# Side-chain recognition in a minibinder for a DUF4826 family protein

The target is a DUF4826 family protein from Alphaproteobacteria.

Target sequence: MDEDEQKFELWCDHQRQGVVDYLGRQRLAHGEVGEWPAWDVYPHAALWAVESLKRPGFVGWWAISGDDVPNDYVTCGPQRHPREALRDIGNRWLAAAVALLDGRQPEGFTLALPDALPQADLAPLLSLRGGMLLSMADDDDMWREEP

Starting binder sequence: QILSRYRIGENWIKFFKYWLEDEDEDDEEFEELRRLFEELLEEMDDVDEEDFDEVLMLLFLVLQLMLKIIKRIYRRHKGSRRRRFERNKFRYNR

Backbone model:
């Protein structure tokens, strides 16, 4: 195994544990978090399938982690696809940024940062990251299946 | 400062240095990103209200190039990453 693959695997182990810890702090009752990400742009971000307890074996939620993004999660949508989750998370972060700029509290409090930030700094962070997630979700070349 | 609010400066350099340590130093896109980011940092140290638009333009250029590089690296690895995820026991792509 080359050094780059070892770095990725160690990062994944660390990130997965971080997702488990984060979801515990959110008090989400969930099954297994996937061993490997469903989607990643290592080391910036990764999406993780999170098992439903009501429907074992099915994805109940998607969680996001990474060195460049806050932790968050969304309910698994009808497409059951990480592209859909990126779009959902990105849109939520942009809506949260708009709310903060308007002096309102964002709806939902599932988002968690690795460290505390003043609220004035949170809106720019969410705008940038949400926009980047949407740009990647909207890039058909990233999601095109190879023949 | 704008960059510290966005947490772009040292965090982004750290992430790209992590990738660049094992990449070919002749990669033109990484070299351009490094130069643009260094220019951005220099402009931030000397910023006033008249220079604010220049800092925002440099930030936009840095971000666009970063996304381009991220997407290029993603395409390089996505086949291998998909195979790892498919070993999970979840039913999600039916």
């Amino acid at each position: 195994m080359d050094e780059d693959e070892q770095k990725f695997e160690l990062w994944c182990d660390h990130q997965r544990q971080g997702v488990v810890d984060y979801l515990g702090r959110q008090r989400l009752a969930h099954g297994e978090v996937g061993e490997w990400p469903a989607w990643d742009v290592y080391p910036h971000a990764a999406l993780w399938a999170v098992e439903s307890l009501k429907r074992p074996g099915f994805v109940g939620w998607w969680a996001i982690s990474g060195d460049d993004v806050p932790n968050d999660y969304v309910t698994c949508g009808p497409q059951r696809h990480p592209r859909e989750a990126l779009r959902d998370i990105g849109n939520r972060w942009l809506a949260a940024a708009v709310a903060l700029l308007d002096g309102r509290q964002p709806e939902g409090f599932t988002l968690a940062l690795p460290d505390a930030l003043p609220q004035a700094d949170l809106a720019p962070l969410l705008s940038l990251r949400g926009g980047m997630l949407l740009s990647m979700a909207d890039d058909d070349d990233m999601w095109r299946e190879e023949p | 400062q704008i960059l510290s609010r966005y947490r772009i400066g040292e965090n982004w350099i750290k992430f790209f240095k992590y990738w660049l340590e094992d990449e070919d130093e002749d990669d033109e896109e990484f070299e351009e990103l490094r130069r643009l980011f260094e220019e951005l940092l220099e402009e931030m140290d000397d910023v006033d209200e008249e220079d604010f638009d220049e800092v925002l333009m440099l930030l936009f250029l840095v971000l666009q190039l970063m996304l381009k590089i991220i997407k290029r690296i993603y395409r390089r690895h996505k086949g291998s990453r998909r195979r790892r995820f498919e070993r999970n026991k979840f039913r999600y792509n039916r």

Every structure here is computed, and every binding outcome is inferred from those models rather than measured.

## Step 1: arginine 5 to tyrosine, tyrosine 6 to glutamine, tyrosine 18 to glutamine, tryptophan 19 to asparagine

These binder substitutions reduce predicted binding, so the starting design remains the parent sequence. Binder position 5 loses its salt bridge to target Asp121, and position 6 leaves target Pro124 and Leu128. Binder Tyr18 and Trp19 both pack and hydrogen-bond at target Tyr42, which their smaller replacements apparently cannot reach.

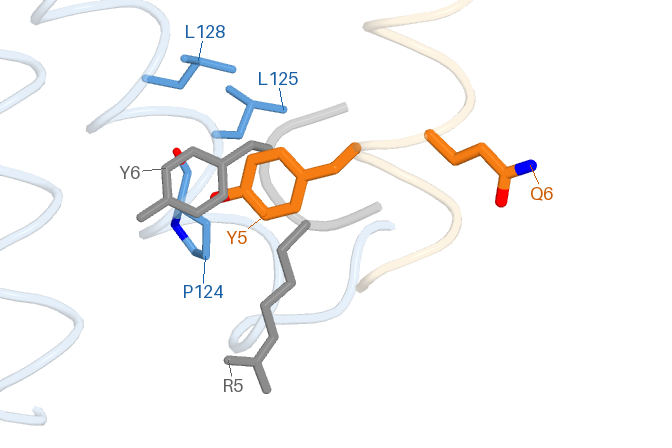
Arginine 5 to tyrosine and tyrosine 6 to glutamine near target Pro124, Leu125 and Leu128, with old side chains gray, new ones orange and target residues blue. Here and below, any dashes link polar atoms that lie close in one sampled model; a bond that most other predictions lack is treated as absent in the text.

## Step 2: tryptophan 12 to arginine, tyrosine 18 to valine, lysine 71 to valine, tyrosine 74 to phenylalanine

Predicted binding falls sharply, and the parent sequence stands. The variant cannot be placed reliably, so its contacts are unknown. Plausible costs include the packing of binder Trp12 on target Met132 and the hydrogen bond from binder Tyr74 to the target's Met142 backbone.

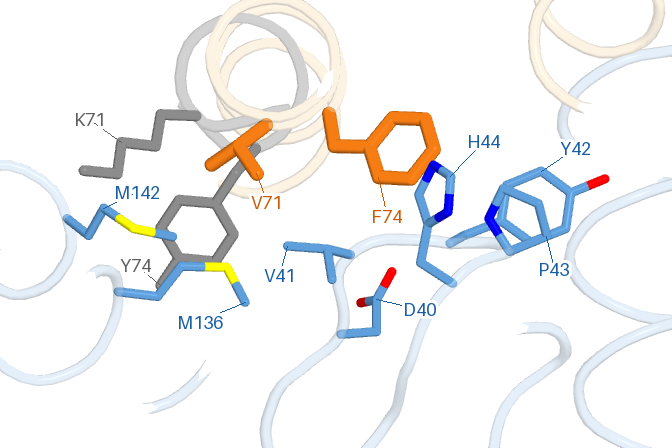
Tyrosine 74 to phenylalanine and lysine 71 to valine, overlaid on the parent pose near target Val41, Met136 and Met142.

## Step 3: tryptophan 19 to arginine, aspartate 22 to glutamate, arginine 81 to tyrosine, phenylalanine 85 to leucine

The variant comes out behind in the prediction and is dropped. In the binder's fourth helix, Tyr81 still covers target Phe8 but lacks the charge to pair with Asp40, while Leu85 leaves target Ala38 and Ala49. Binder Arg19 loses target Tyr42, and Glu22 remains near the like-charged target Asp4.

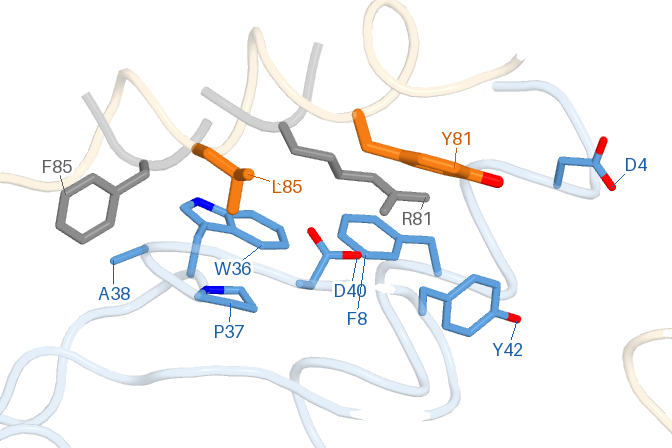
Phenylalanine 85 to leucine and arginine 81 to tyrosine near target Phe8, Trp36, Pro37 and Asp40.

## Step 4: phenylalanine 15 to leucine, phenylalanine 16 to leucine, aspartate 22 to valine, leucine 67 to isoleucine

Predicted binding is greatly reduced, and nothing carries forward. Both phenylalanines, in the binder's second helix, rest on target His44; Leu15 only grazes it and Leu16 loses it. This probably outweighs removing an unfavorable charge near target Asp4. Binder Ile67 retains contact with target Met132.

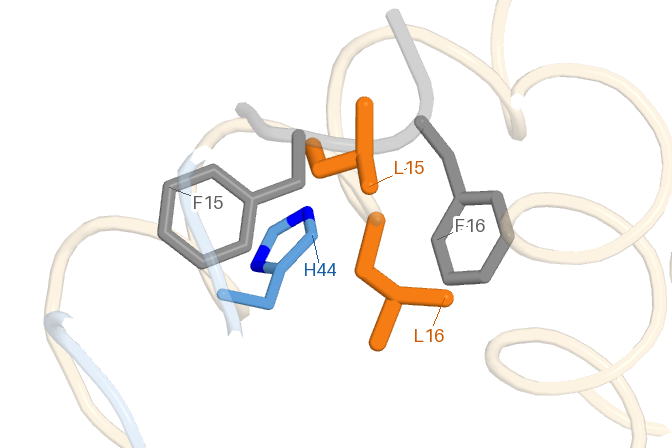
Phenylalanine 15 to leucine and phenylalanine 16 to leucine beside target His44.

## Step 5: phenylalanine 15 to arginine, isoleucine 70 to leucine, lysine 71 to serine, arginine 91 to lysine

Predicted binding is improved, and all four substitutions enter the parent sequence. Where phenylalanine lay against an acidic target loop, binder Arg15 forms a salt bridge with Asp68 and a hydrogen bond to the Asp67 backbone, despite the nearby target Arg129. Binder Ser71 trades a salt bridge with target Asp139 for a hydrogen bond, while Leu70 and Lys91 preserve most earlier contacts. The new charge pair is a plausible contributor, though it is not tested alone.

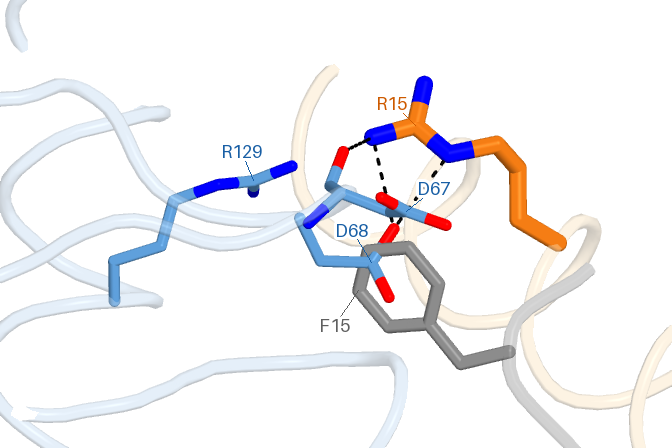
Phenylalanine 15 to arginine beside target Asp67, Asp68 and Arg129.

## Step 6: arginine 5 to tryptophan, isoleucine 8 to phenylalanine, arginine 75 to tryptophan, lysine 78 to arginine

This combination comes out far behind in the prediction and is discarded. Binder Arg78 keeps lysine's hydrogen bonds to the target backbone, but position 75 moves from target Asp141 to Glu146. Binder Trp5 and Phe8 find new contacts as the pose shifts and Trp19 leaves target Pro43 and His44. The added bulk may disturb the existing fit.

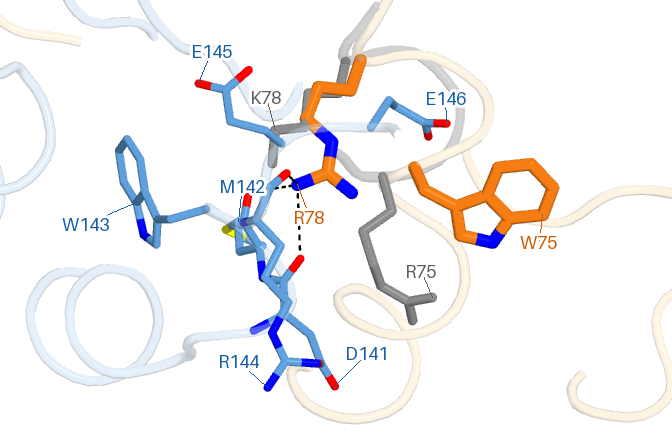
Lysine 78 to arginine and arginine 75 to tryptophan along target Asp141 to Glu146.

## Step 7: isoleucine 8 to phenylalanine, leucine 67 to valine, arginine 84 to lysine, phenylalanine 90 to valine

The variant comes out ahead in the prediction and becomes the parent sequence. Binder Val67 adds target Met136 to its contacts with Met132 and Ser135, and Lys84 preserves salt bridges to target Glu5 and Glu9. In the binder's tail, Val90 covers less than phenylalanine, but Tyr92 gains target Ala38 and Ala49, perhaps because room opens up. Binder Phe8 hardly touches the target.

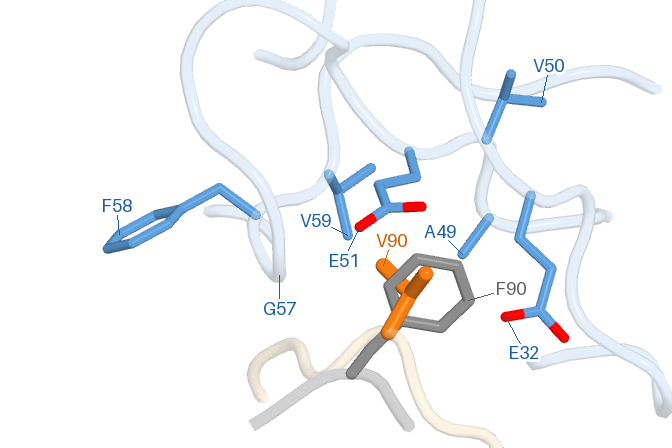
Phenylalanine 90 to valine near target Ala49, Glu51 and Val59.

## Step 8: phenylalanine 8 to tyrosine, arginine 87 to alanine, tyrosine 92 to serine, arginine 94 to histidine

A large reduction in predicted binding leaves the parent sequence in place. Binder Tyr92 spans target Ala38, Ala49, Val59, Trp62 and Pro82, whereas serine reaches only Trp62. Binder His94 takes over part of this nonpolar patch, apparently without compensating. Elsewhere, binder Trp12 loses target His44.

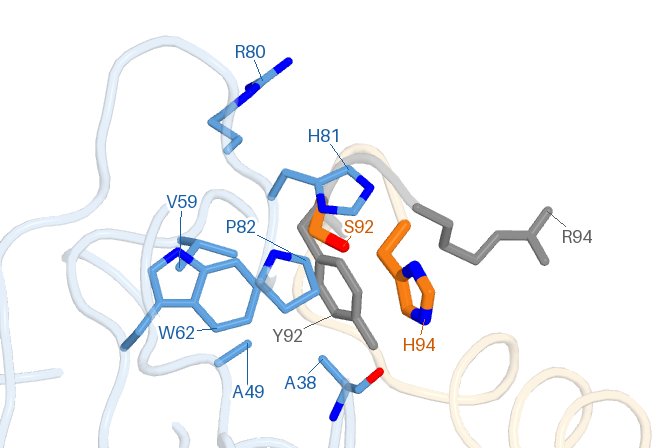
Tyrosine 92 to serine and arginine 94 to histidine near target Ala38, Trp62 and Pro82.

## Step 9: phenylalanine 16 to tryptophan, valine 67 to alanine, arginine 81 to alanine, valine 90 to phenylalanine

Predicted binding drops steeply, and the variant is set aside. Binder Ala81 loses target Phe8 and Asp40, and Ala67 loses target Met132. Binder Trp16 adds a hydrogen bond to target Asp68, but Trp12 leaves His44. Broader packing by binder Phe90 does not appear to offset these losses.

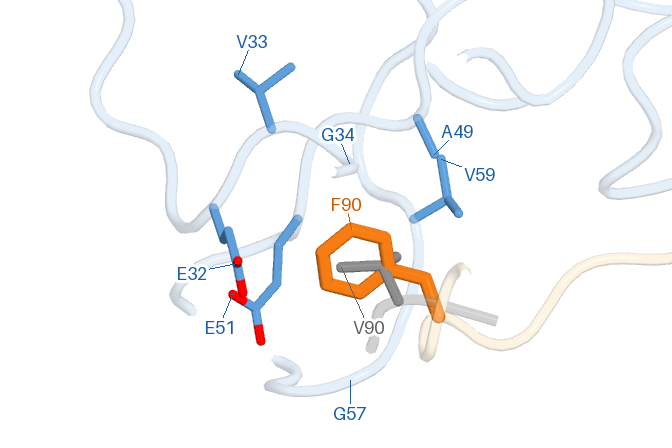
Valine 90 to phenylalanine near target Glu32, Gly34, Ala49 and Glu51.

## Step 10: arginine 7 to glutamine, arginine 81 to tyrosine, lysine 91 to alanine, arginine 94 to lysine

The prediction puts this variant well behind the parent sequence, which is retained. Binder Gln7 and Ala91 gain hydrogen bonds, but Tyr81 again forfeits the salt bridge to target Asp40, and position 94 loses its hydrogen bond to target His81. Removing three positive charges may also matter against this acidic target.

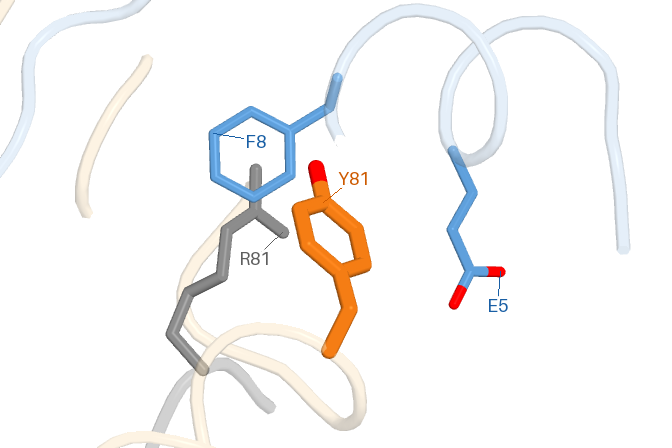
Arginine 81 to tyrosine beside target Glu5 and Phe8.

## Step 11: phenylalanine 16 to leucine, tryptophan 19 to asparagine, tyrosine 74 to tryptophan, phenylalanine 85 to isoleucine

Predicted binding is reduced, so the parent sequence holds. Binder Leu16 and Asn19 give up most of the packing around target His44, although Asn19 hydrogen-bonds to the Tyr42 backbone. Binder Trp74 keeps target Met142 but loses Trp39, and Ile85 still meets target Ala38. Diminished aromatic packing is a likely cost.

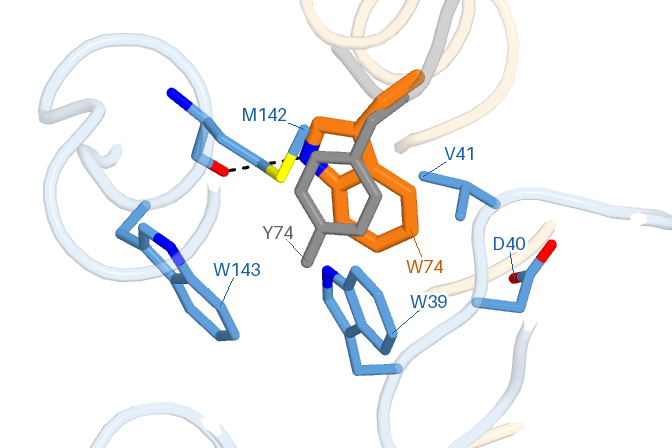
Tyrosine 74 to tryptophan near target Trp39, Val41 and Met142.

## Step 12: arginine 15 to lysine, arginine 81 to glutamine, phenylalanine 85 to tyrosine, arginine 94 to asparagine

This set comes out behind in the prediction and is not kept. Binder Lys15 forms a salt bridge with target Asp68 alone, where arginine also pairs with Asp67, and neutral Gln81 loses target Asp40. Weaker charge pairing may outweigh the contact that binder Tyr85 adds with target Pro37.

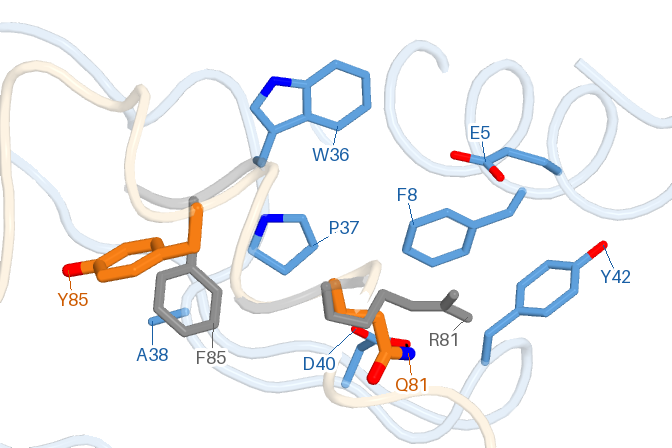
Phenylalanine 85 to tyrosine and arginine 81 to glutamine near target Phe8, Pro37, Ala38 and Asp40.

## Step 13: tryptophan 19 to serine, lysine 78 to leucine, lysine 89 to arginine, valine 90 to isoleucine

With predicted binding reduced, the parent sequence stays. Binder Arg89 gains salt bridges to target Glu32 and Glu51, and Ile90 packs more widely. However, binder Leu78 has no side-chain donor for the target's Arg144 backbone, and Ser19 exchanges packing for a hydrogen bond to target His44, which Trp12 no longer makes. These losses seem to dominate.

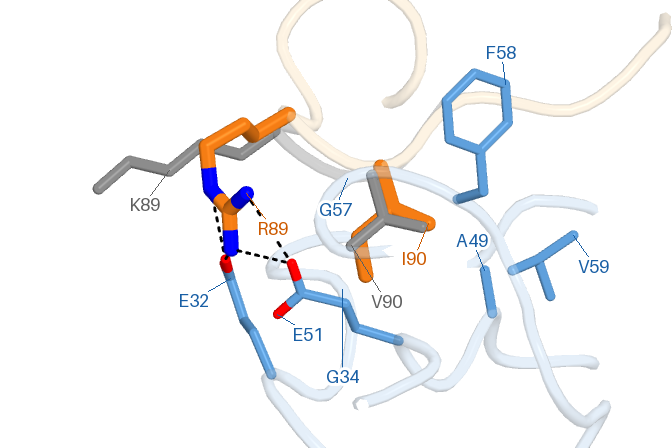
Valine 90 to isoleucine and lysine 89 to arginine near target Glu32, Glu51 and Val59.

## Step 14: phenylalanine 8 to tyrosine, isoleucine 13 to valine, phenylalanine 16 to leucine, valine 90 to threonine

These conservative substitutions greatly reduce predicted binding and are dropped. Binder Leu16 and Trp12 lose their packing and hydrogen bond, respectively, at target His44, and the more polar Thr90 leaves target Val59. The contact changes alone do not readily explain so large an effect.

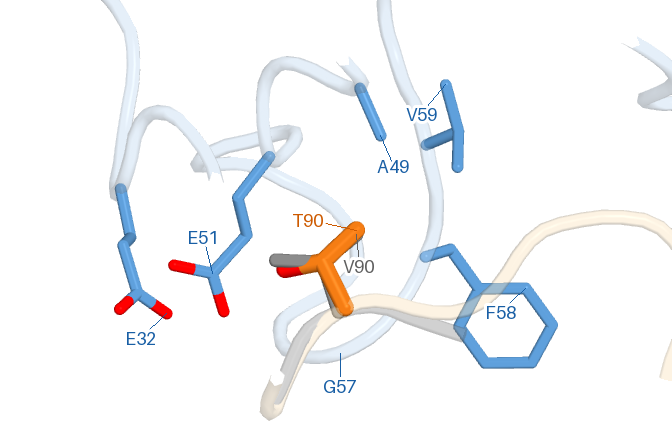
Valine 90 to threonine near target Glu51 and Val59.

## Step 15: tyrosine 6 to glutamine, lysine 78 to asparagine, arginine 81 to glutamine, arginine 94 to tryptophan

The variant trails the parent sequence in the prediction and is not adopted. Binder Trp94 packs on target Ala38, Trp62 and Pro82, but the pose shifts. Binder Asn78 loses target Arg144 and Gln81 loses target Asp40, suggesting that long, basic side chains suit both positions.

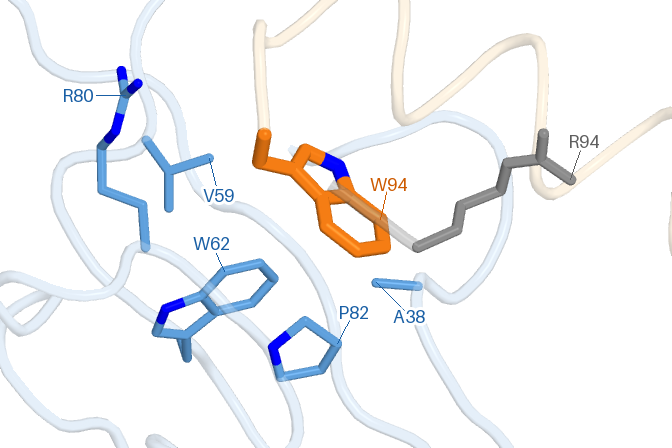
Arginine 94 to tryptophan near target Ala38, Trp62 and Pro82.

## What the target asks of a binder

The best design, from step 7, carries the substitutions of steps 5 and 7. It comes out far ahead of the start in the prediction, with a confidently modelled interface.

Final binder sequence: QILSRYRFGENWIKRFKYWLEDEDEDDEEFEELRRLFEELLEEMDDVDEEDFDEVLMLLFLVLQLMVKILSRIYRRHKGSRRRKFERNKVKYNR

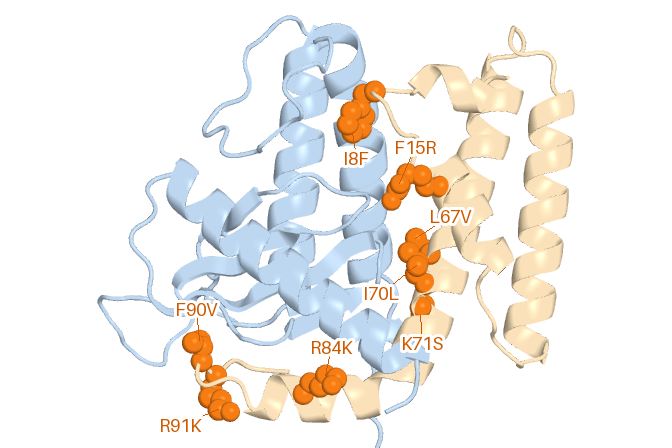
The final complex, with the target pale blue, the binder pale orange and side chains that differ from the start as orange spheres.

Because substitutions come in groups, individual preferences are inferences. In the binder's second helix, the predictions favor aromatic Trp12, Phe16 and Trp19 around target His44, with Arg15 facing target Asp67 and Asp68.

In the fourth helix, they favor aliphatic Leu63, Val67 and Leu70 against the target's Met132 and Met136 surface, and Tyr74 against target Trp39 and Met142. Long, basic side chains follow: binder Lys78 at the target's Arg144 backbone, Arg81 at target Asp40, and Lys84 at target Glu5 and Glu9. In the tail, they favor compact, nonpolar Val90 beside a Tyr92 that covers the patch around target Trp62.

The predictions argue against neutralizing binder Arg81, shrinking the aromatics at binder positions 16, 19 and 92, or adding bulk that gains local contacts while displacing established ones.